Questions and Answers on a Minibinder for a Histidine Kinase

The target is a histidine kinase from Sphingomonadales, and the sequence shown may be only one domain of it.

Target sequence: MIPSRPILVYEQDRSVLASLKFALTLEGYCVLDGTSAQADPRRAACLIIEQRYGSGDGLGHLKQLRASGCSAPAVLLATNPTRAIRDRADAAGITLVEKPLLTDDLTRALRSVVRQQEAA

Starting binder, the first reference: DKFIEFLDRVLEVISRIAKRIKSGAETTDDDFRDHVKEAKEILEMFMKRLKKIKKKLDNGEEIDDEEKDTLIDAAIAFMKAAKRLEKRFEKA

Co-folded model of the target and the binder:
Amino acid sequence: MIPSRPILVYEQDRSVLASLKFALTLEGYCVLDGTSAQADPRRAACLIIEQRYGSGDGLGHLKQLRASGCSAPAVLLATNPTRAIRDRADAAGITLVEKPLLTDDLTRALRSVVRQQEAA
Amino acid sequence: DKFIEFLDRVLEVISRIAKRIKSGAETTDDDFRDHVKEAKEILEMFMKRLKKIKKKLDNGEEIDDEEKDTLIDAAIAFMKAAKRLEKRFEKA
């Protein structure tokens, strides 16, 4: 099988990370922990970023990745996002998915990226 | 206590999923077997975490909100994955 460009997940809780990687792997994606040595943001198909990531500012982390040359599409995961977080995500042009992930919103966002690649 | 009720439901669902995962190991699909193995590893990690939380509750300790939130997030993500894995069993 031809390896797909990976989705990079920026999530610091080990159980959440493992469960999310497993779920996305079952959907057919190649998934890596964004902090692993194999993770190259410049080659990512998509970034999934927890808003509480790192110092508690996942959008700030995305800004840092963009500054270092990462142009991959991104999805922000947030629990009870404030209006400010919604506005920042909109300004960054990225999809915000609210946690808990009871809906298919994350799957739908990722399929949009895959469908674009297939059409090319 | 609503959190304790949630934990009980998570344990019940996890147990049912583990049973289904074991029966699915009879398939000849190598890719499917790799997914079953990964599911078992995640389940073990989850059970260790639940045992630690149960110890805290038995000792009368409180579980902070972040620990509750991450457990809920992990449980929902795993249950979604297990449901998709179950659909593969039905196809086999």

Every structure here is computed, and every statement about binding rests on computed interface scores, not on experiments.

Q: Please excuse the basic question, but what does I76L/A77K/F78L do to affinity for the target?

A: It is predicted to reduce it greatly, so the reference stays as it is. All three positions are on the binder's helix 3. In the reference, I76 touches the target's L102, A77 touches S19 and F78 sits against F22. With the mutations, the model no longer settles on one way of docking, so there are no new contacts to compare. Lysine's length and charge may suit the small space by S19 poorly, but the three changes are not separated.

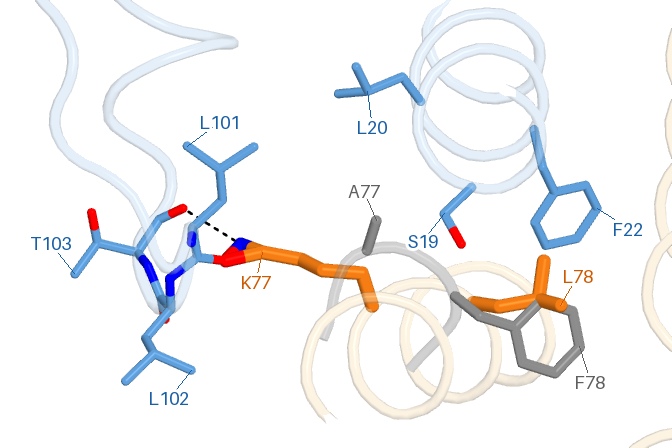
Close-up of A77K and F78L, with the old side chains gray, the new ones orange and the target's S19, L20, F22, L101, L102 and T103 blue. Each close-up shows one of several predicted models, with close polar atoms joined by dashes; a bond that most other predictions lack is treated as absent in the text.

Q: Is it true that A39V/E66R/A74G would leave binding to the target unaffected?

A: No, predicted binding drops sharply, and the reference is kept. On helix 2, A39 rests on the target's F22. On helix 3, E66 comes only loosely near R52, while A74 touches S15 and V16 and its backbone hydrogen-bonds to S19. The variant again has no dependable docked model. E66R puts a positive charge near the positive R52, which may contribute, though any of the three could be to blame.

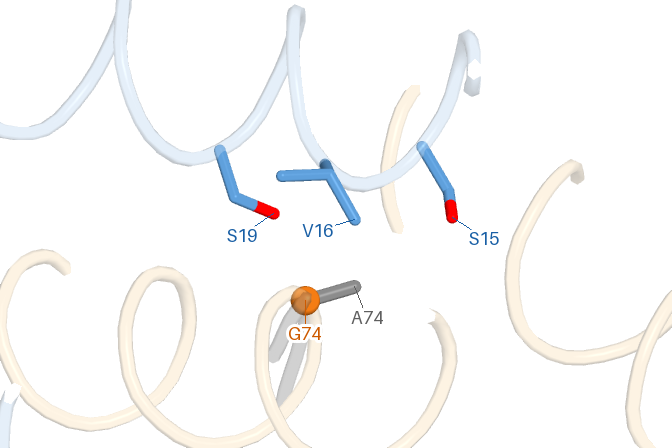
Close-up of A74G, with the target's S15, V16 and S19.

Q: Would A74L disrupt binding to the target?

A: Yes, severely, according to the prediction, and the reference does not change. This mutation is alone, so the loss belongs to it. A74 is the helix 3 alanine that lies against the target's S15 and V16, and with leucine the docked arrangement is no longer predicted reliably. The likely reason is size: leucine is much bulkier than alanine, and the helix seems to sit close to the target here.

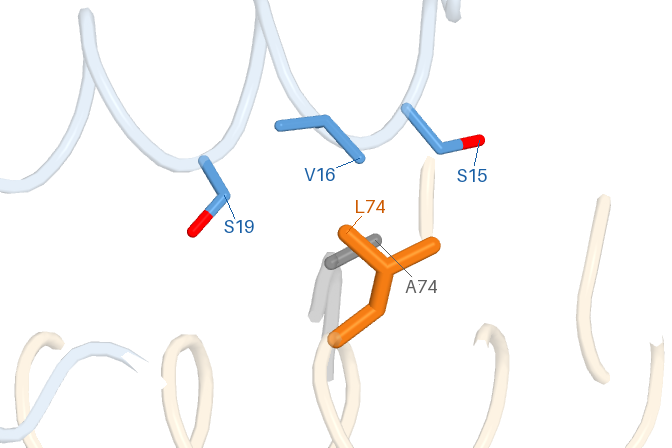
Close-up of A74L, with the target's S15, V16 and S19.

Q: What does A77T do to affinity for the target?

A: It is predicted to raise it, and A77T becomes part of the reference. The alanine touches only the target's S19; the threonine touches S19 and L20. Nearby, the binder's D73 gains a hydrogen bond to T79 and L85 reaches F22, while D73 leaves V16 and R84 leaves L26. Threonine is only a little larger than alanine, so it probably adds contact without forcing the helix away.

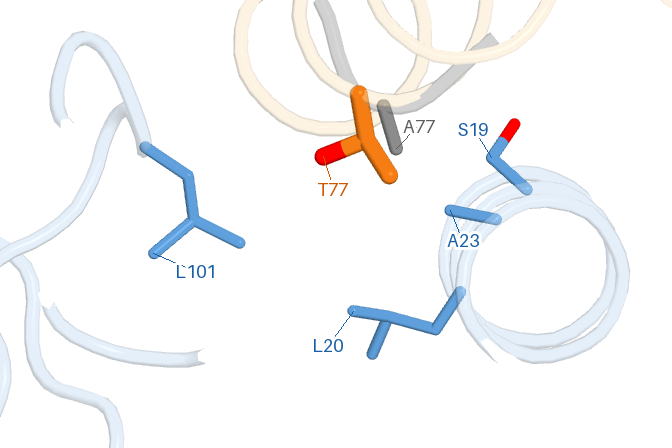
Close-up of A77T, with the target's S19, L20, A23 and L101.

Q: Is it true that M45F/A74S/I76Y would leave binding to the target unaffected?

A: No, binding is predicted to weaken, and the reference stands. On helix 2, F45 keeps the target's A18 but trades S15 for R14. On helix 3, S74 still touches S15 and V16 but loses the backbone hydrogen bond to S19, and Y76 loses its hold on P100 and L102. The unchanged R49 also loses its salt bridge with D13. Tyrosine may be too large for the spot isoleucine fills, but the variant does not isolate any one mutation.

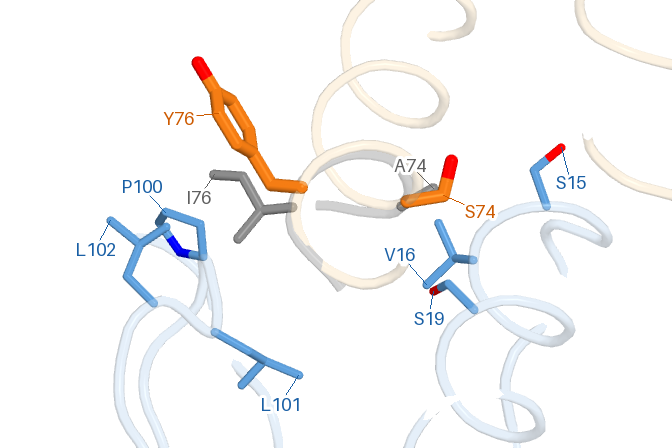
Close-up of A74S and I76Y, with the target's S15, V16, S19, P100, L101 and L102.

Q: Would F46L disrupt binding to the target?

A: No, predicted binding looks about the same, and the reference is not replaced. F46, on helix 2, comes only loosely near the target's S19, and L46 comes just as loosely near S15. With so little contact at stake, a smaller hydrophobic side chain probably costs little.

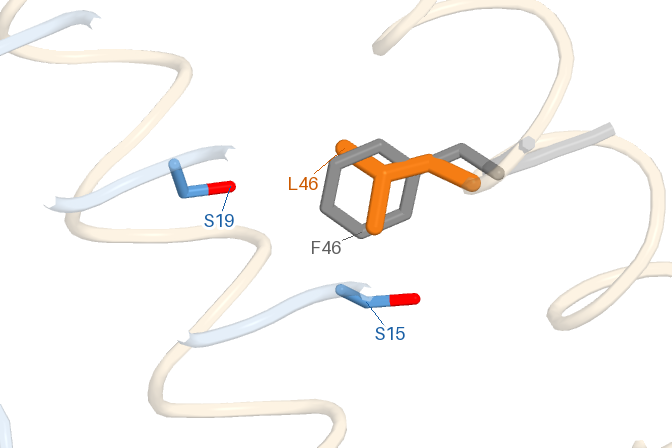
Close-up of F46L, with the target's S15 and S19.

Q: And what does F46M, at the same position, do to affinity?

A: It leaves it about where it was, by prediction, and the reference carries on unchanged. Methionine, like leucine, sits loosely near the target's S15. The binder's D73 loses its hydrogen bond to T79, yet the prediction hardly moves. This fits the idea that position 46 is at the margin of the interface.

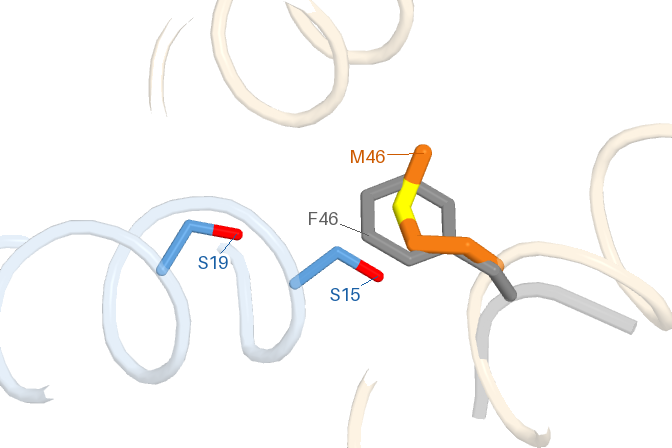
Close-up of F46M, with the target's S15 and S19.

Q: Is it true that L85M would leave binding to the target unaffected?

A: Yes, it is essentially unaffected in the prediction, and the reference remains. L85, on helix 3, touches the target's F22 and L26, and M85 touches the same two. Both side chains are hydrophobic and similar in size, which probably explains the even result. The neighboring R84 gains a salt bridge with D104, with no clear benefit.

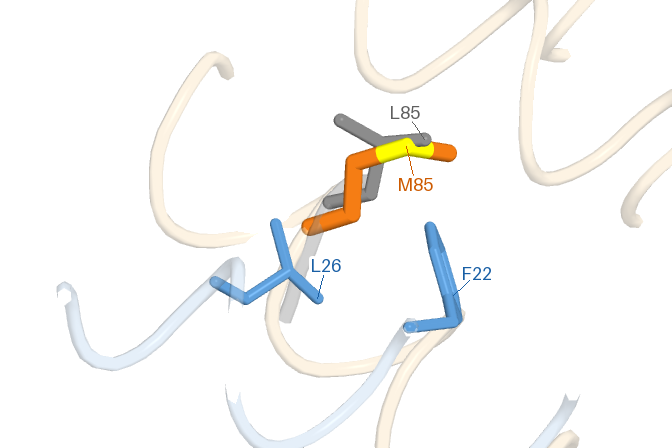
Close-up of L85M, with the target's F22 and L26.

Q: Would R84E disrupt binding to the target?

A: No, binding is predicted to be about the same, and the reference holds. This is surprising, because R84 makes a salt bridge with the target's E27 and glutamate carries the opposite charge. E84 instead rests on L26, and on helix 2 the binder's E38 gains a hydrogen bond to the backbone of F22. These gains may offset the lost salt bridge, but the contacts do not settle it.

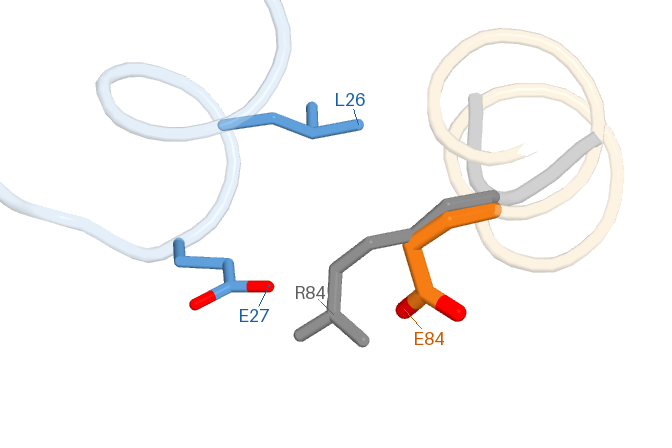
Close-up of R84E, with the target's L26 and E27.

Q: What does H35L/R49T/F78T do to affinity for the target?

A: It is predicted to reduce it greatly, so the reference stays. L35 still touches the target's T25 and L26, and T78 still touches F22. The clearest change is on helix 2 at position 49, where arginine's salt bridge with D13 and hydrogen bond to S15 both vanish. Threonine has no charge to pair with D13, a plausible part of the loss. The unchanged T70 also loses its hydrogen bond to D13, and the three mutations cannot be told apart.

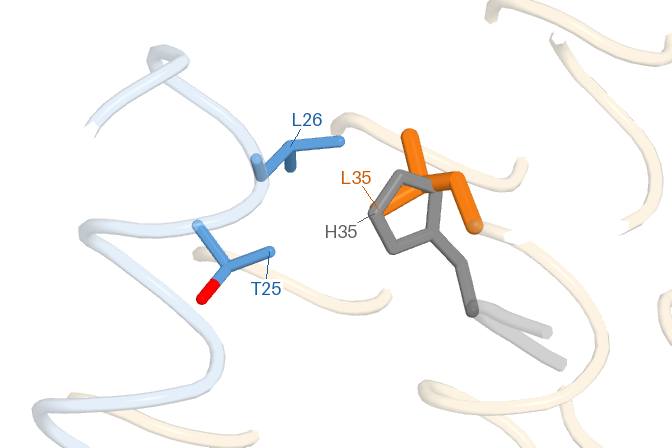
Close-up of H35L, with the target's T25 and L26.

Q: Is it true that T70I/A74M/R84Y would leave binding to the target unaffected?

A: No, a large drop is predicted, and the reference is retained. All three are on helix 3. I70 touches the target's D13 and V16 but gives up threonine's hydrogen bond to D13, since its side chain cannot form one. M74 keeps S15 and V16 without the backbone hydrogen bond to S19. Y84 swaps the salt bridge with E27 for a hydrogen bond to the backbone of L26. The blame cannot be divided among them.

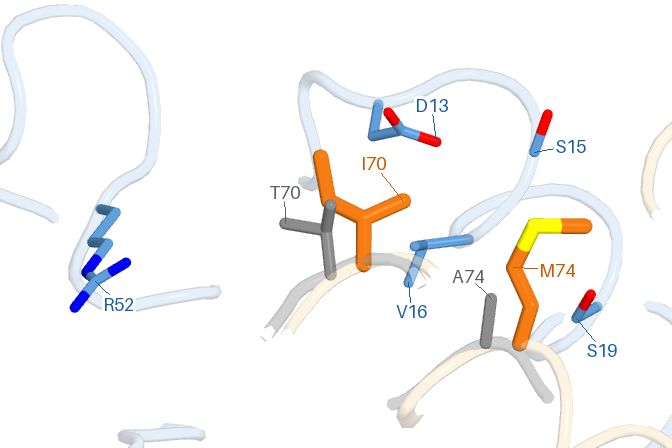
Close-up of T70I and A74M, with the target's D13, S15, V16, S19 and R52.

Q: Would H35V/F46H/R49H disrupt binding to the target?

A: Yes, binding is predicted to be weaker, and the reference is kept. V35 has only a loose hold near the target's F22 and L26. H46 does better than phenylalanine in contacts, touching S15 and hydrogen-bonding to S19. H49, however, loses both the salt bridge with D13 and the hydrogen bond to S15. Histidine is often uncharged, so it is probably a poor stand-in for arginine there, though the three changes come together.

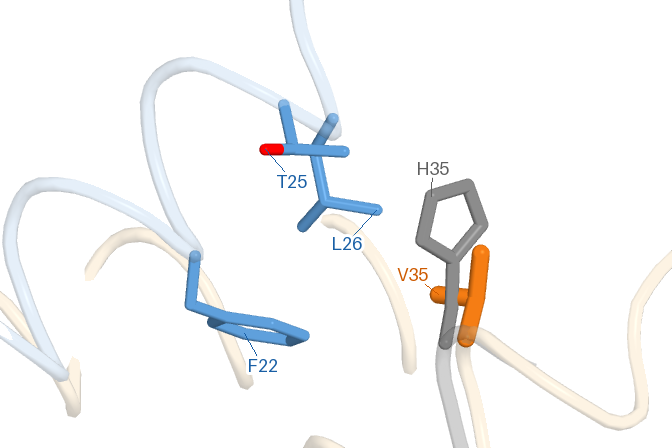
Close-up of H35V, with the target's F22, T25 and L26.

Q: What does R49Y/D73E/L85D do to affinity for the target?

A: It is predicted to reduce it greatly, and the reference stays. The whole binder shifts on the target, so contacts are hard to compare one by one. Y49 now touches F22 and A23, E73 loses the salt bridge with K99, and D85 is left loosely near S15. Aspartate's charge is a poor match for the hydrophobic F22 and L26 that L85 touches, which may help drive the shift, but no single mutation is isolated.

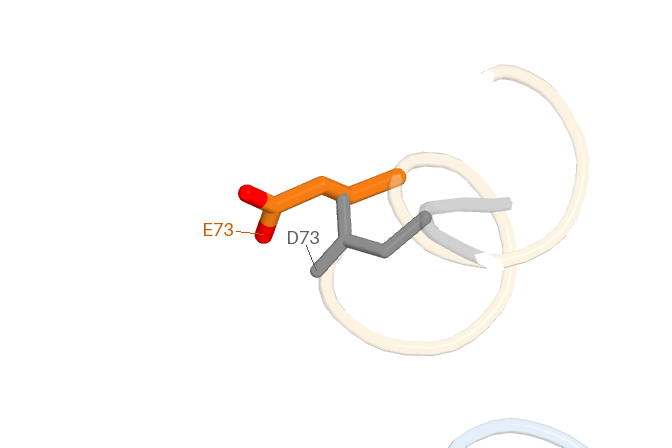
Close-up of D73E, with the old binder laid onto the new pose and no target residue near enough to be drawn.

Q: Is it true that K22I/D58E/T70N would leave binding to the target unaffected?

A: No, binding is predicted to rise, and all three mutations join the reference. Positions 22, on helix 1, and 58, on helix 2, do not touch the target before or after. On helix 3, N70 keeps threonine's hydrogen bond to D13 and adds contact with V16. Asparagine is polar and slightly larger, so it may account for some of the gain, but the other two could also matter.

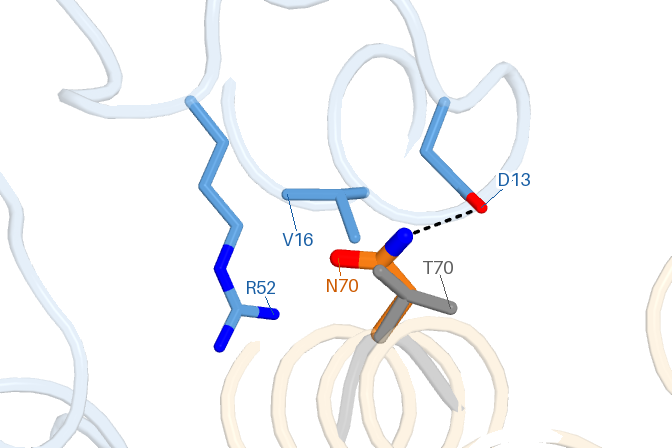
Close-up of T70N, with the target's D13, V16 and R52.

Q: Would E38I/I42F/I76M disrupt binding to the target?

A: No, it is predicted to enhance binding, and all three mutations are carried forward. On helix 2, I38 touches the target's F22 and T25, where glutamate touched only F22. F42 covers S15, A18 and S19, where isoleucine touched A18 and F22. On helix 3, M76 keeps P100 and L102. Two hydrogen bonds disappear, from A74's backbone to S19 and from K80 to the backbone of L101. Added hydrophobic contact may outweigh them, though this variant does not show which mutation helps.

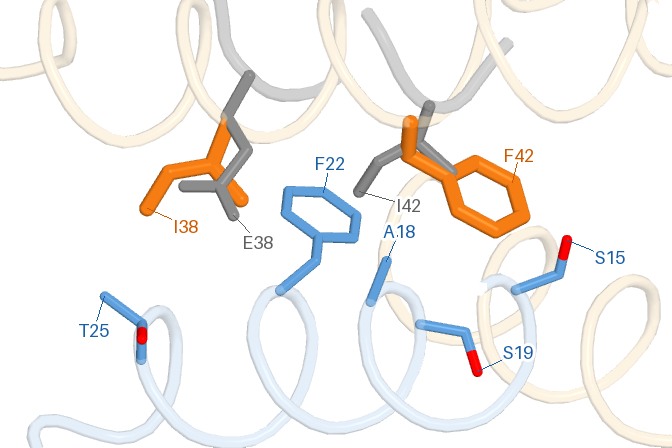
Close-up of E38I and I42F, with the target's S15, A18, S19, F22 and T25.

Q: What does F42I, which puts back the earlier isoleucine, do to affinity?

A: It is predicted to reduce it greatly, so F42 stays in the reference. I42 returns to the target's A18 and F22 and leaves S15 and S19, and I38 lets go of T25. Both hydrogen bonds lost in the previous variant come back, yet they do not rescue the prediction. With one mutation tested alone, position 42 clearly matters in this background, probably because the larger aromatic ring covers more of the target.

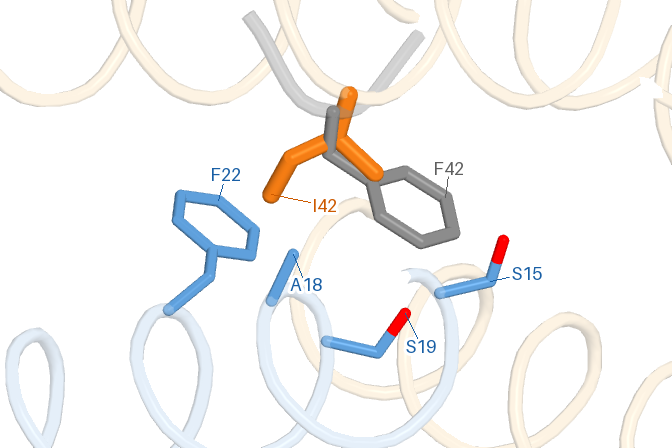
Close-up of F42I, with the target's S15, A18, S19 and F22.

Q: Is it true that A39E/F42N/N70L would leave binding to the target unaffected?

A: No, a large drop is predicted, and the reference stays as it was. E39 gains a salt bridge with the target's K21, but N42 is only loosely near R14 and A18, and L70 loses the hydrogen bond to D13. The unchanged H35 leaves T25 and L26, and I38 leaves F22. Small, polar asparagine probably cannot replace the phenylalanine's broad contact, although the shares of the three mutations are unknown.

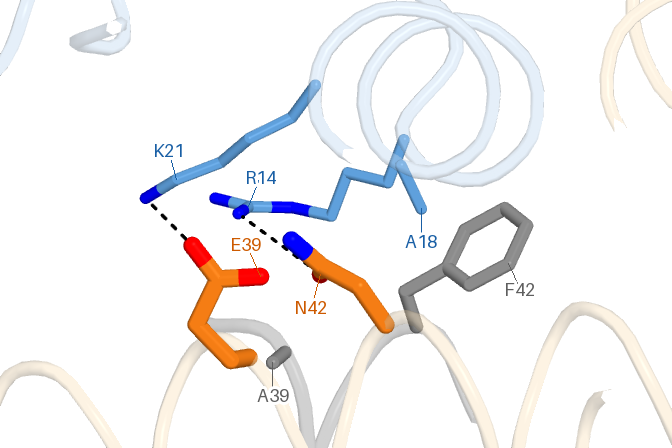
Close-up of A39E and F42N, with the old binder laid onto the new pose and the target's R14, A18 and K21.

The best design overall is therefore the starting binder with A77T, K22I/D58E/T70N and E38I/I42F/I76M. It is predicted to bind far better than the start.

Final binder: DKFIEFLDRVLEVISRIAKRIISGAETTDDDFRDHVKIAKEFLEMFMKRLKKIKKKLENGEEIDDEEKDNLIDAAMTFMKAAKRLEKRFEKA

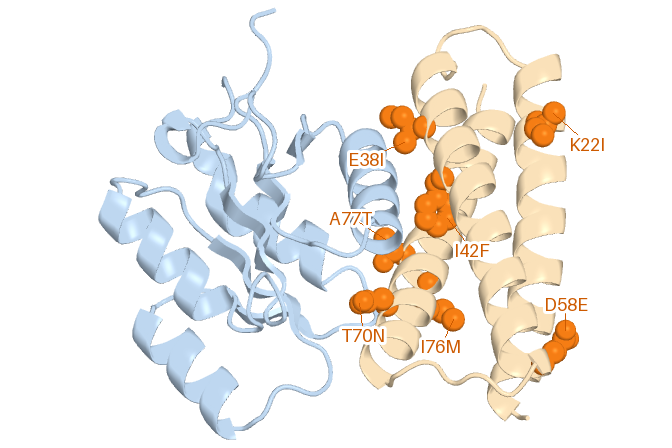
The whole final complex, with the target pale blue, the binder pale orange and the side chains that differ from the start as orange spheres.

Q: So what does this target want from a binder?

A: The predictions favor two binder helices with a hydrophobic center and polar or charged contacts around it. On helix 2, position 42 wants a phenylalanine over the target's S15, A18 and S19; isoleucine alone does much worse in the final background. I38 and the small A39 complete the contact with F22, and H35 covers T25 and L26, though these rest on combined evidence. R49 is worth keeping for D13 and S15: threonine, histidine and tyrosine appear there only in losing combinations.

On helix 3, position 74 wants a small alanine. Leucine alone is heavily penalized, and glycine, serine and methionine occur only in losing sets. Threonine suits 77, beside S19 and L20. Position 70 favors a side chain that can hydrogen-bond to D13, with asparagine in the best design. D73 pairs with K99, and D69 with R52. Position 76 accepts isoleucine or methionine against P100 and L102, while 85 accepts leucine or methionine against F22 and L26.

Positions 46 and 84 look more forgiving, at least for the single mutations tried. What to avoid is bulk at 74, loss of the aromatic ring at 42 and, more tentatively, loss of the charge at 49 or a charge at 85.